Q: The target is an excisionase family DNA binding protein from Lachnospiraceae, and its site mixes greasy helical surface with charged side chains. How does an antibody Fv cover the first without stranding the second away from water?

The target sequence: MKTVVNETIKKEVSNSALTMTMDDFIGYIGAGKHTANKIVEQAKAKIYIGRRVLINMEKVKDYLNDISE

The starting Fv: VH: EVQLVESGGGLVQPGGSLRLSCVASGLTLENSAMSWVRQAPGKGLEWVSAIIVQIDLIYYSDSVKGRFTISRDSSMNTLYLQMDSLRVEDTAVYFCARNPRRPSSSSSSSRKISGYWGQGTLVTVSS VL: QSVVTQPPSVSAAPGQKVTISCSGGSFINPLYTVSWYQQLPGTAPKLLIYDNNRPSSGIPDRFSGSKSGTSATLDITGLQTGDEADYYCGTYDIIILKSVFGGGTKLTVL

A: The starting design sets heavy-chain CDR-H2 and the light-chain loops against the nonpolar surface, while CDR-H3 arginines face the acidic residues. Every structure and binding outcome here is a computer prediction, not a measurement. Numbering is sequential along each chain, and residues without a chain label are the target's.

Q: Is the heavy-chain Y59I variant predicted to be the better binder?

A: No, it is predicted comparable, so the starting design stays. Tyrosine packs on target I29 and hydrogen-bonds to its backbone, whereas isoleucine only grazes it. That bond therefore seems dispensable here.

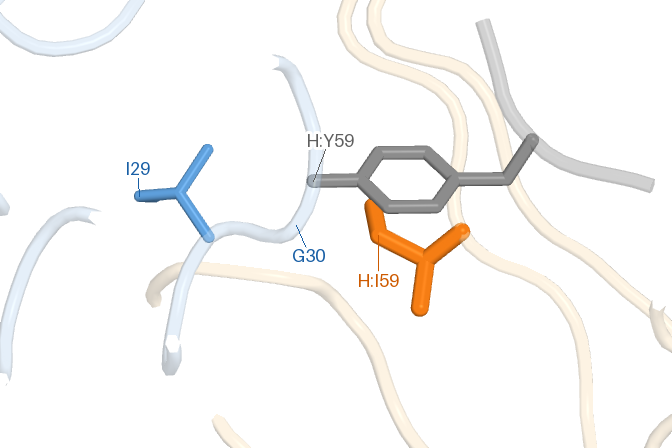
Heavy-chain Y59I near target I29 and G30, with the old side chain gray, the new one orange and target residues blue. Here and below, any dashes link polar atoms that lie close in one sampled model; the discussion ignores those that don't recur across predictions.

Q: After heavy-chain I55D, does binding go down?

A: Yes, predicted binding goes down. Isoleucine lies against target I39 and I67, and with aspartate the model finds no reliable arrangement. Burying a carboxylate between hydrocarbon side chains is probably costly.

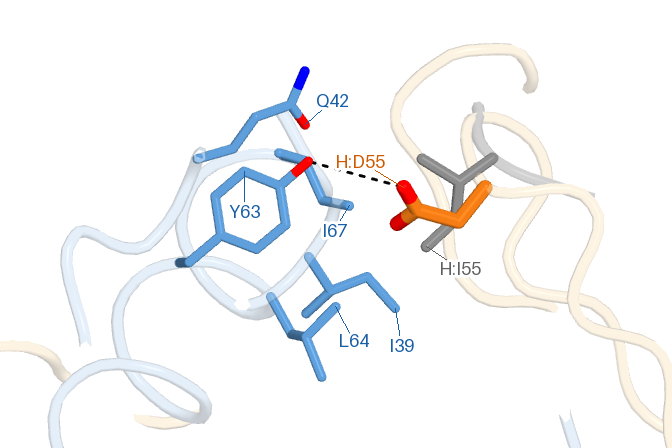
Heavy-chain I55D with target I39, Y63, L64 and I67.

Q: Does heavy-chain I52L with light-chain Y32F make the binder stickier?

A: Yes, it is predicted stickier and becomes the best design so far. Heavy-chain residue 52 moves from target L64 and I67 to I67 and S68. Light-chain F32 brushes Y28, where tyrosine has no steady contact. Elsewhere, heavy-chain R102 gains a salt bridge to D62 and light-chain I94 reaches N65. The mutations arrive together, so neither can take sole credit.

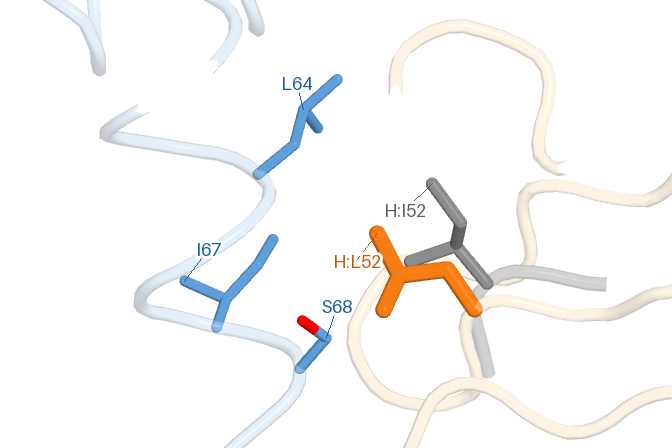
Heavy-chain I52L with target L64, I67 and S68.

Q: Is heavy-chain Y59L worse at binding than the best design so far?

A: Yes, it is predicted far worse. No dependable pose replaces the one with tyrosine on target I29. Since isoleucine is tolerated in the starting design, losing the ring and hydroxyl cannot readily explain this.

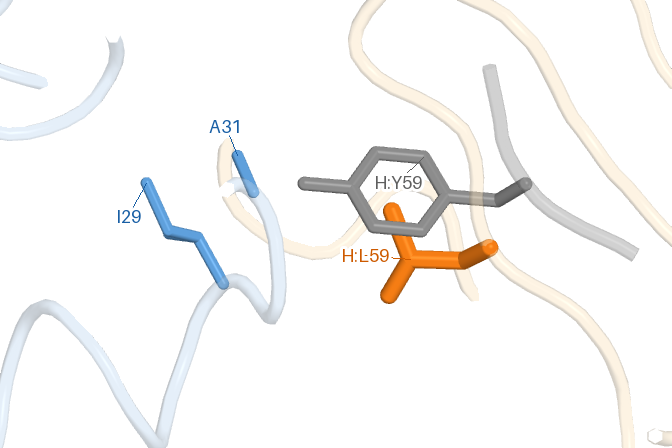
Heavy-chain Y59L with target I29 and A31.

Q: Does heavy-chain I55E with light-chain L31V reduce affinity?

A: Yes, computed affinity decreases. Glutamate gains a salt bridge to target K38 and a hydrogen bond to Y63, keeping I67 but leaving I39. The shorter valine gives up L18 and M57 and hardly reaches Y28, while heavy-chain L52 also loses its packing. The polar gains apparently fail to repay the lost nonpolar contact.

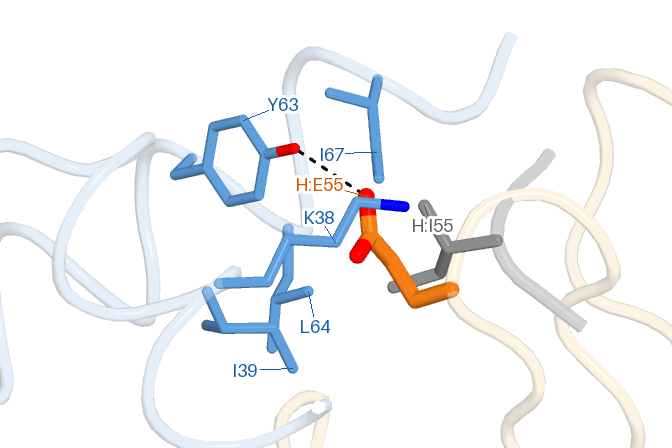
Heavy-chain I55E with target K38, I39, Y63 and I67.

Q: Is the variant with heavy-chain R98K and light-chain D93S predicted to bind better?

A: No, it is predicted worse. Lysine preserves arginine's hydrogen bond to the target E69 backbone, but serine loses aspartate's bond to Y28, and light-chain I94 leaves N65. The light-chain losses are plausible causes, though neither mutation is tested alone.

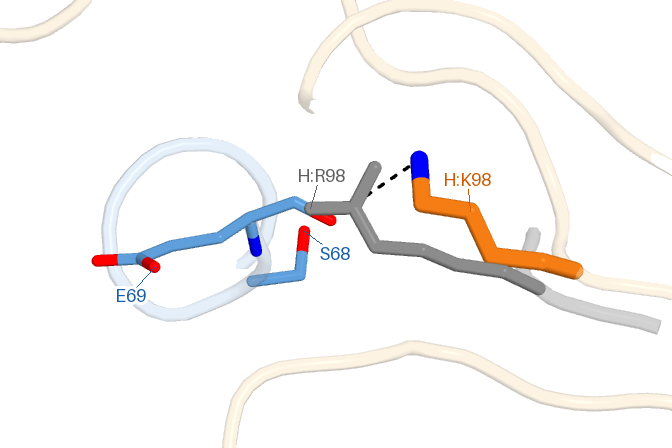
Heavy-chain R98K with target S68 and E69.

Q: After light-chain I95Y, does binding fall?

A: No, predicted binding rises, making this the best design so far. Tyrosine keeps isoleucine's packing on target Y28, M57, V60 and K61, gives up L64, and adds a hydrogen bond to the M57 backbone. Neighboring light-chain I96 also reaches I29. A ring with a polar tip seems to suit a greasy patch with accessible backbone.

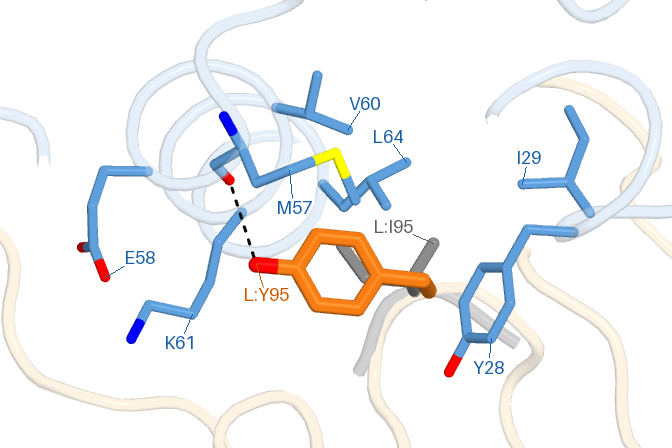
Light-chain I95Y with target Y28, M57, V60, K61 and L64.

Q: Does light-chain I94V make the binder stickier?

A: No, it is modelled as less sticky. Isoleucine spans target K61, L64 and N65, while valine holds only K61. The extra carbon probably supplies the reach needed along this helix.

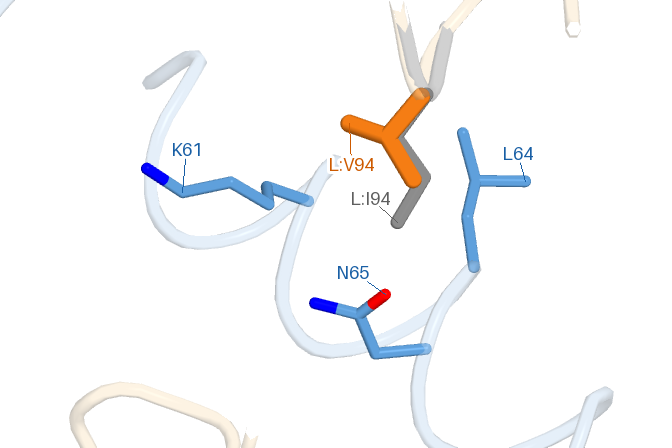
Light-chain I94V with target K61, L64 and N65.

Q: Is heavy-chain N31D a weaker binder than the best design so far?

A: Yes, it is predicted weaker. Both residues pack on target E69 and bond to it backbone to backbone, but light-chain I94 loses L64 and N65. A new negative charge beside a glutamate may be unfavorable.

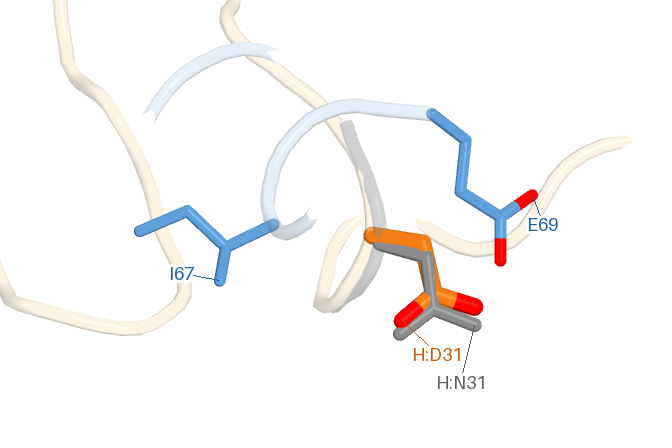
Heavy-chain N31D with target I67 and E69.

Q: Does heavy-chain Q54W lower affinity?

A: Yes, expected affinity drops sharply. Glutamine rests on target I67, whereas the tryptophan variant has no trustworthy pose. The bulky, rigid indole may not fit there.

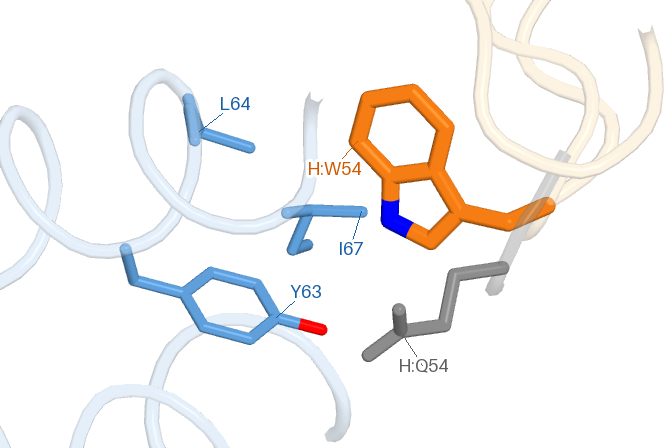
Heavy-chain Q54W with target Y63, L64 and I67.

Q: Is heavy-chain Y59W predicted to be the better binder?

A: No, it is predicted worse. Tryptophan keeps the hydrogen bond to the target I29 backbone but loses the packing. The binder shifts, bringing heavy-chain L57 onto I29 while heavy-chain L52 leaves S68 and light-chain I94 leaves L64. Preserving the bond is evidently not enough.

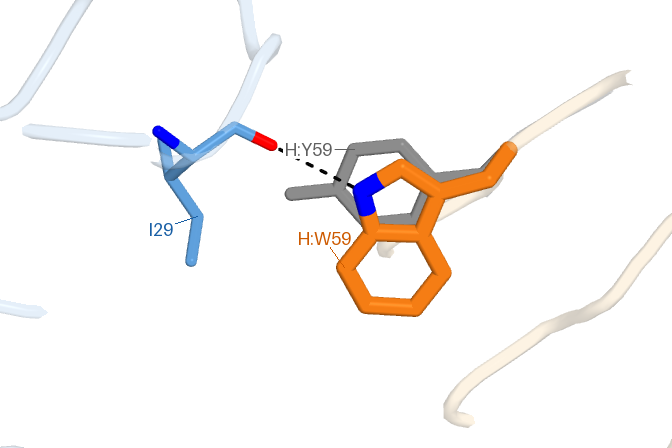
Heavy-chain Y59W with target I29, the old binder laid onto the new pose.

Q: After heavy-chain Y59D and R102H together, does binding go down?

A: Yes, predicted binding falls steeply. Tyrosine's hold on target I29 and arginine's backbone hydrogen bond to N65 give way to an uncertain pose. A charge beside I29 could be costly, but the two mutations cannot be separated.

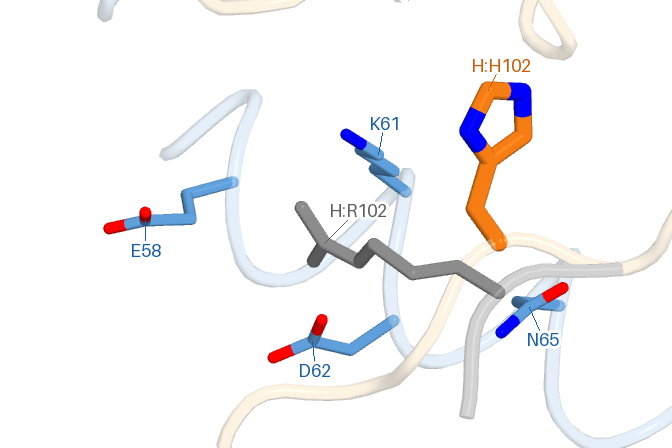
Heavy-chain R102H with target E58, K61, D62 and N65.

Q: Does heavy-chain R101K make the binder stickier?

A: Yes, it is predicted stickier and is now the best design so far. Lysine keeps the packing on target S68 and E69 but drops arginine's contact with N65 and its bond to the E69 backbone. Those losses do not explain a gain, though a slimmer cation may fit the target's acidic end more easily.

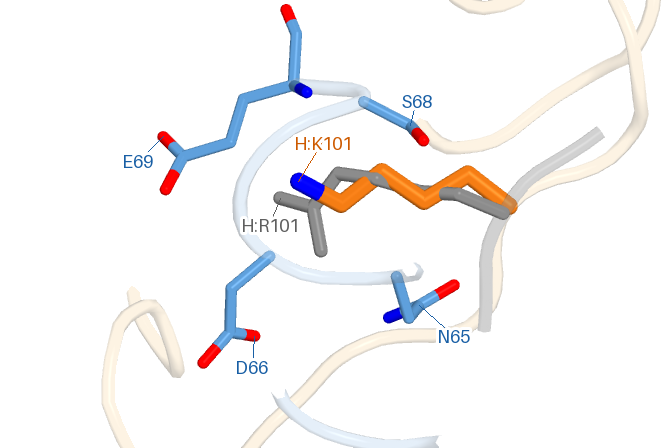
Heavy-chain R101K with target N65, D66, S68 and E69.

Q: Is heavy-chain L52F with light-chain D93G worse at binding than the best design so far?

A: Yes, far worse in the prediction. Phenylalanine sits on target L64 instead of I67 and S68, and glycine abandons aspartate's packing and hydrogen bond with Y28. The pose shifts, and light-chain L31 loses M57. Added bulk, a looser loop or both could be responsible.

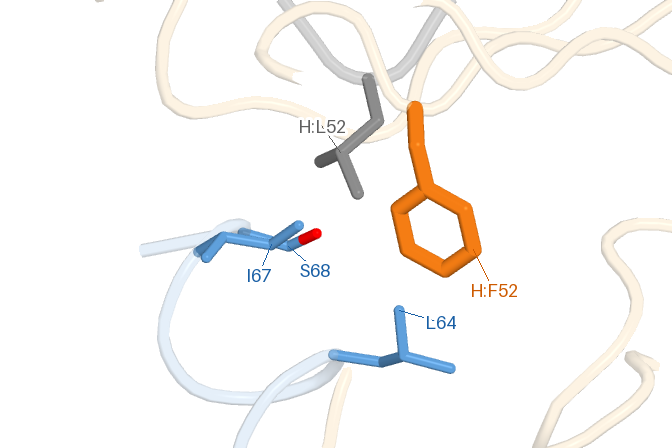
Heavy-chain L52F with target L64, I67 and S68.

Q: Does heavy-chain Q54K reduce affinity?

A: No, predicted affinity increases, and this becomes the best design so far. Lysine only skims target I67, where glutamine packs. Heavy-chain K101 gains a bond to the S68 backbone, but other contacts lapse, including heavy-chain Y59's packing on I29. The contacts leave the gain unexplained; attraction to the acidic end is one possibility.

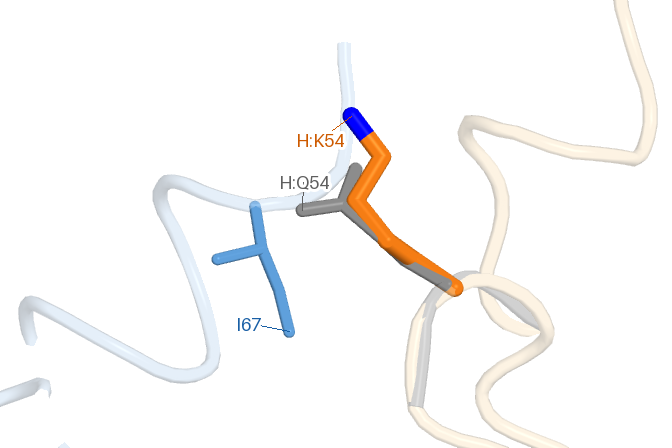
Heavy-chain Q54K with target I67.

Q: Is heavy-chain R102S predicted to bind better?

A: No, it is predicted comparable and is not kept. Serine loses the salt bridge to target D62 but removes a positive charge near K61, on which it now packs. The backbone bond to N65 survives, so the gains and losses may cancel.

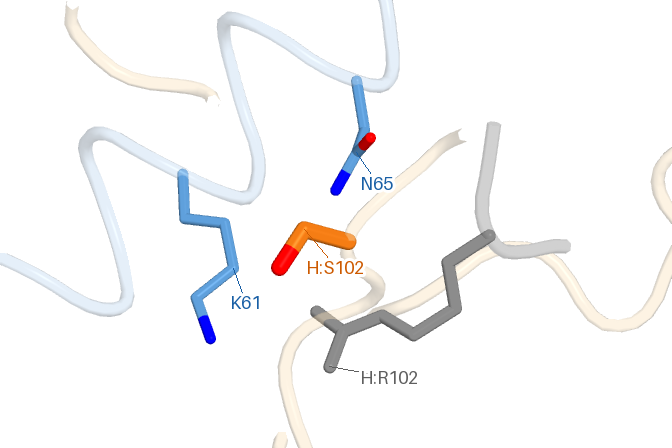
Heavy-chain R102S with target K61 and N65, the old binder laid onto the new pose.

Q: After heavy-chain N31K, does binding fall?

A: No, predicted binding stays level, and the best design so far is unchanged. Lysine keeps the packing and backbone pairing with target E69, loses asparagine's additional hydrogen bond, and forms no salt bridge. Opposite charge nearby brings no evident reward here.

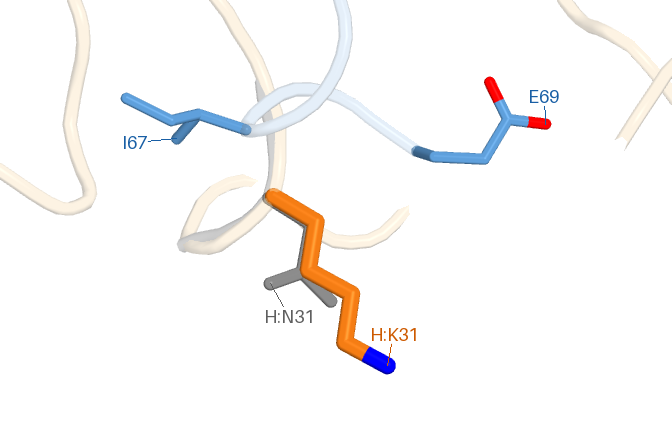
Heavy-chain N31K with target I67 and E69.

Q: Do light-chain L31I and D93V together make the binder stickier?

A: No, it is predicted far less sticky. Isoleucine keeps target M57 but loses L18 and Y28, and valine retains only a backbone-mediated bond to Y28. The pose shifts, moving light-chain I94 from K61, L64 and N65 onto Y28 and I29. Branching close to the backbone in either new residue may upset the fit.

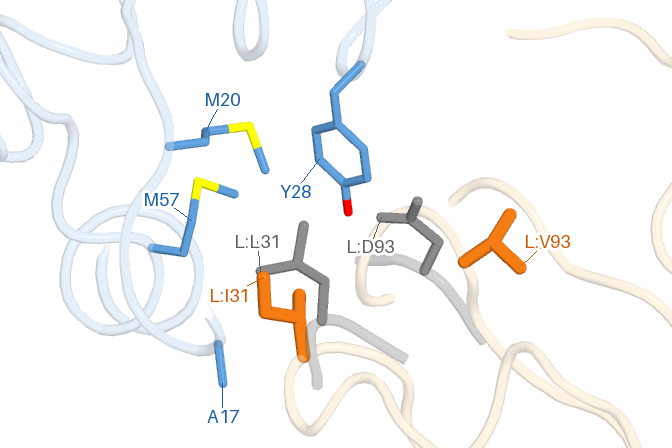
Light-chain L31I and D93V with target A17, M20, Y28 and M57, the old binder laid onto the new pose.

Q: Which design comes out best overall?

A: It carries heavy-chain I52L, Q54K and R101K with light-chain Y32F and I95Y. Its modelled interface is confident, and it is predicted to bind far better than the start.

Its sequence: VH: EVQLVESGGGLVQPGGSLRLSCVASGLTLENSAMSWVRQAPGKGLEWVSAILVKIDLIYYSDSVKGRFTISRDSSMNTLYLQMDSLRVEDTAVYFCARNPKRPSSSSSSSRKISGYWGQGTLVTVSS VL: QSVVTQPPSVSAAPGQKVTISCSGGSFINPLFTVSWYQQLPGTAPKLLIYDNNRPSSGIPDRFSGSKSGTSATLDITGLQTGDEADYYCGTYDIYILKSVFGGGTKLTVL

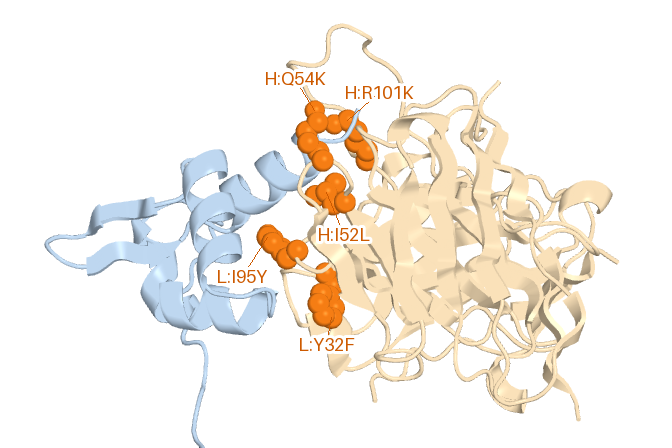
The final complex, with the target pale blue, the binder pale orange and side chains that differ from the start as orange spheres.

Q: What does this target want from a binder?

A: The predictions favor close-fitting nonpolar cover with well-placed hydrogen bonds. On the light chain, that means Y95 against target Y28, M57, V60 and K61, and I94 reaching along K61, L64 and N65. Light-chain L31 and D93 also hold target Y28 and look worth keeping, although they change only in paired mutations.

On the heavy chain, the predictions favor aliphatic L52 and I55 around target I67, Y59 beside I29, and lysines at 54 and 101 toward the acidic end. Heavy-chain position 102 tolerates serine, and heavy-chain position 31 tolerates lysine.

They disfavor acids at heavy-chain 31 and 55, tryptophan at heavy-chain 54 and 59, leucine at heavy-chain 59, and shortening light-chain 94. A new salt bridge appears to be a poor trade when it comes with lost nonpolar packing.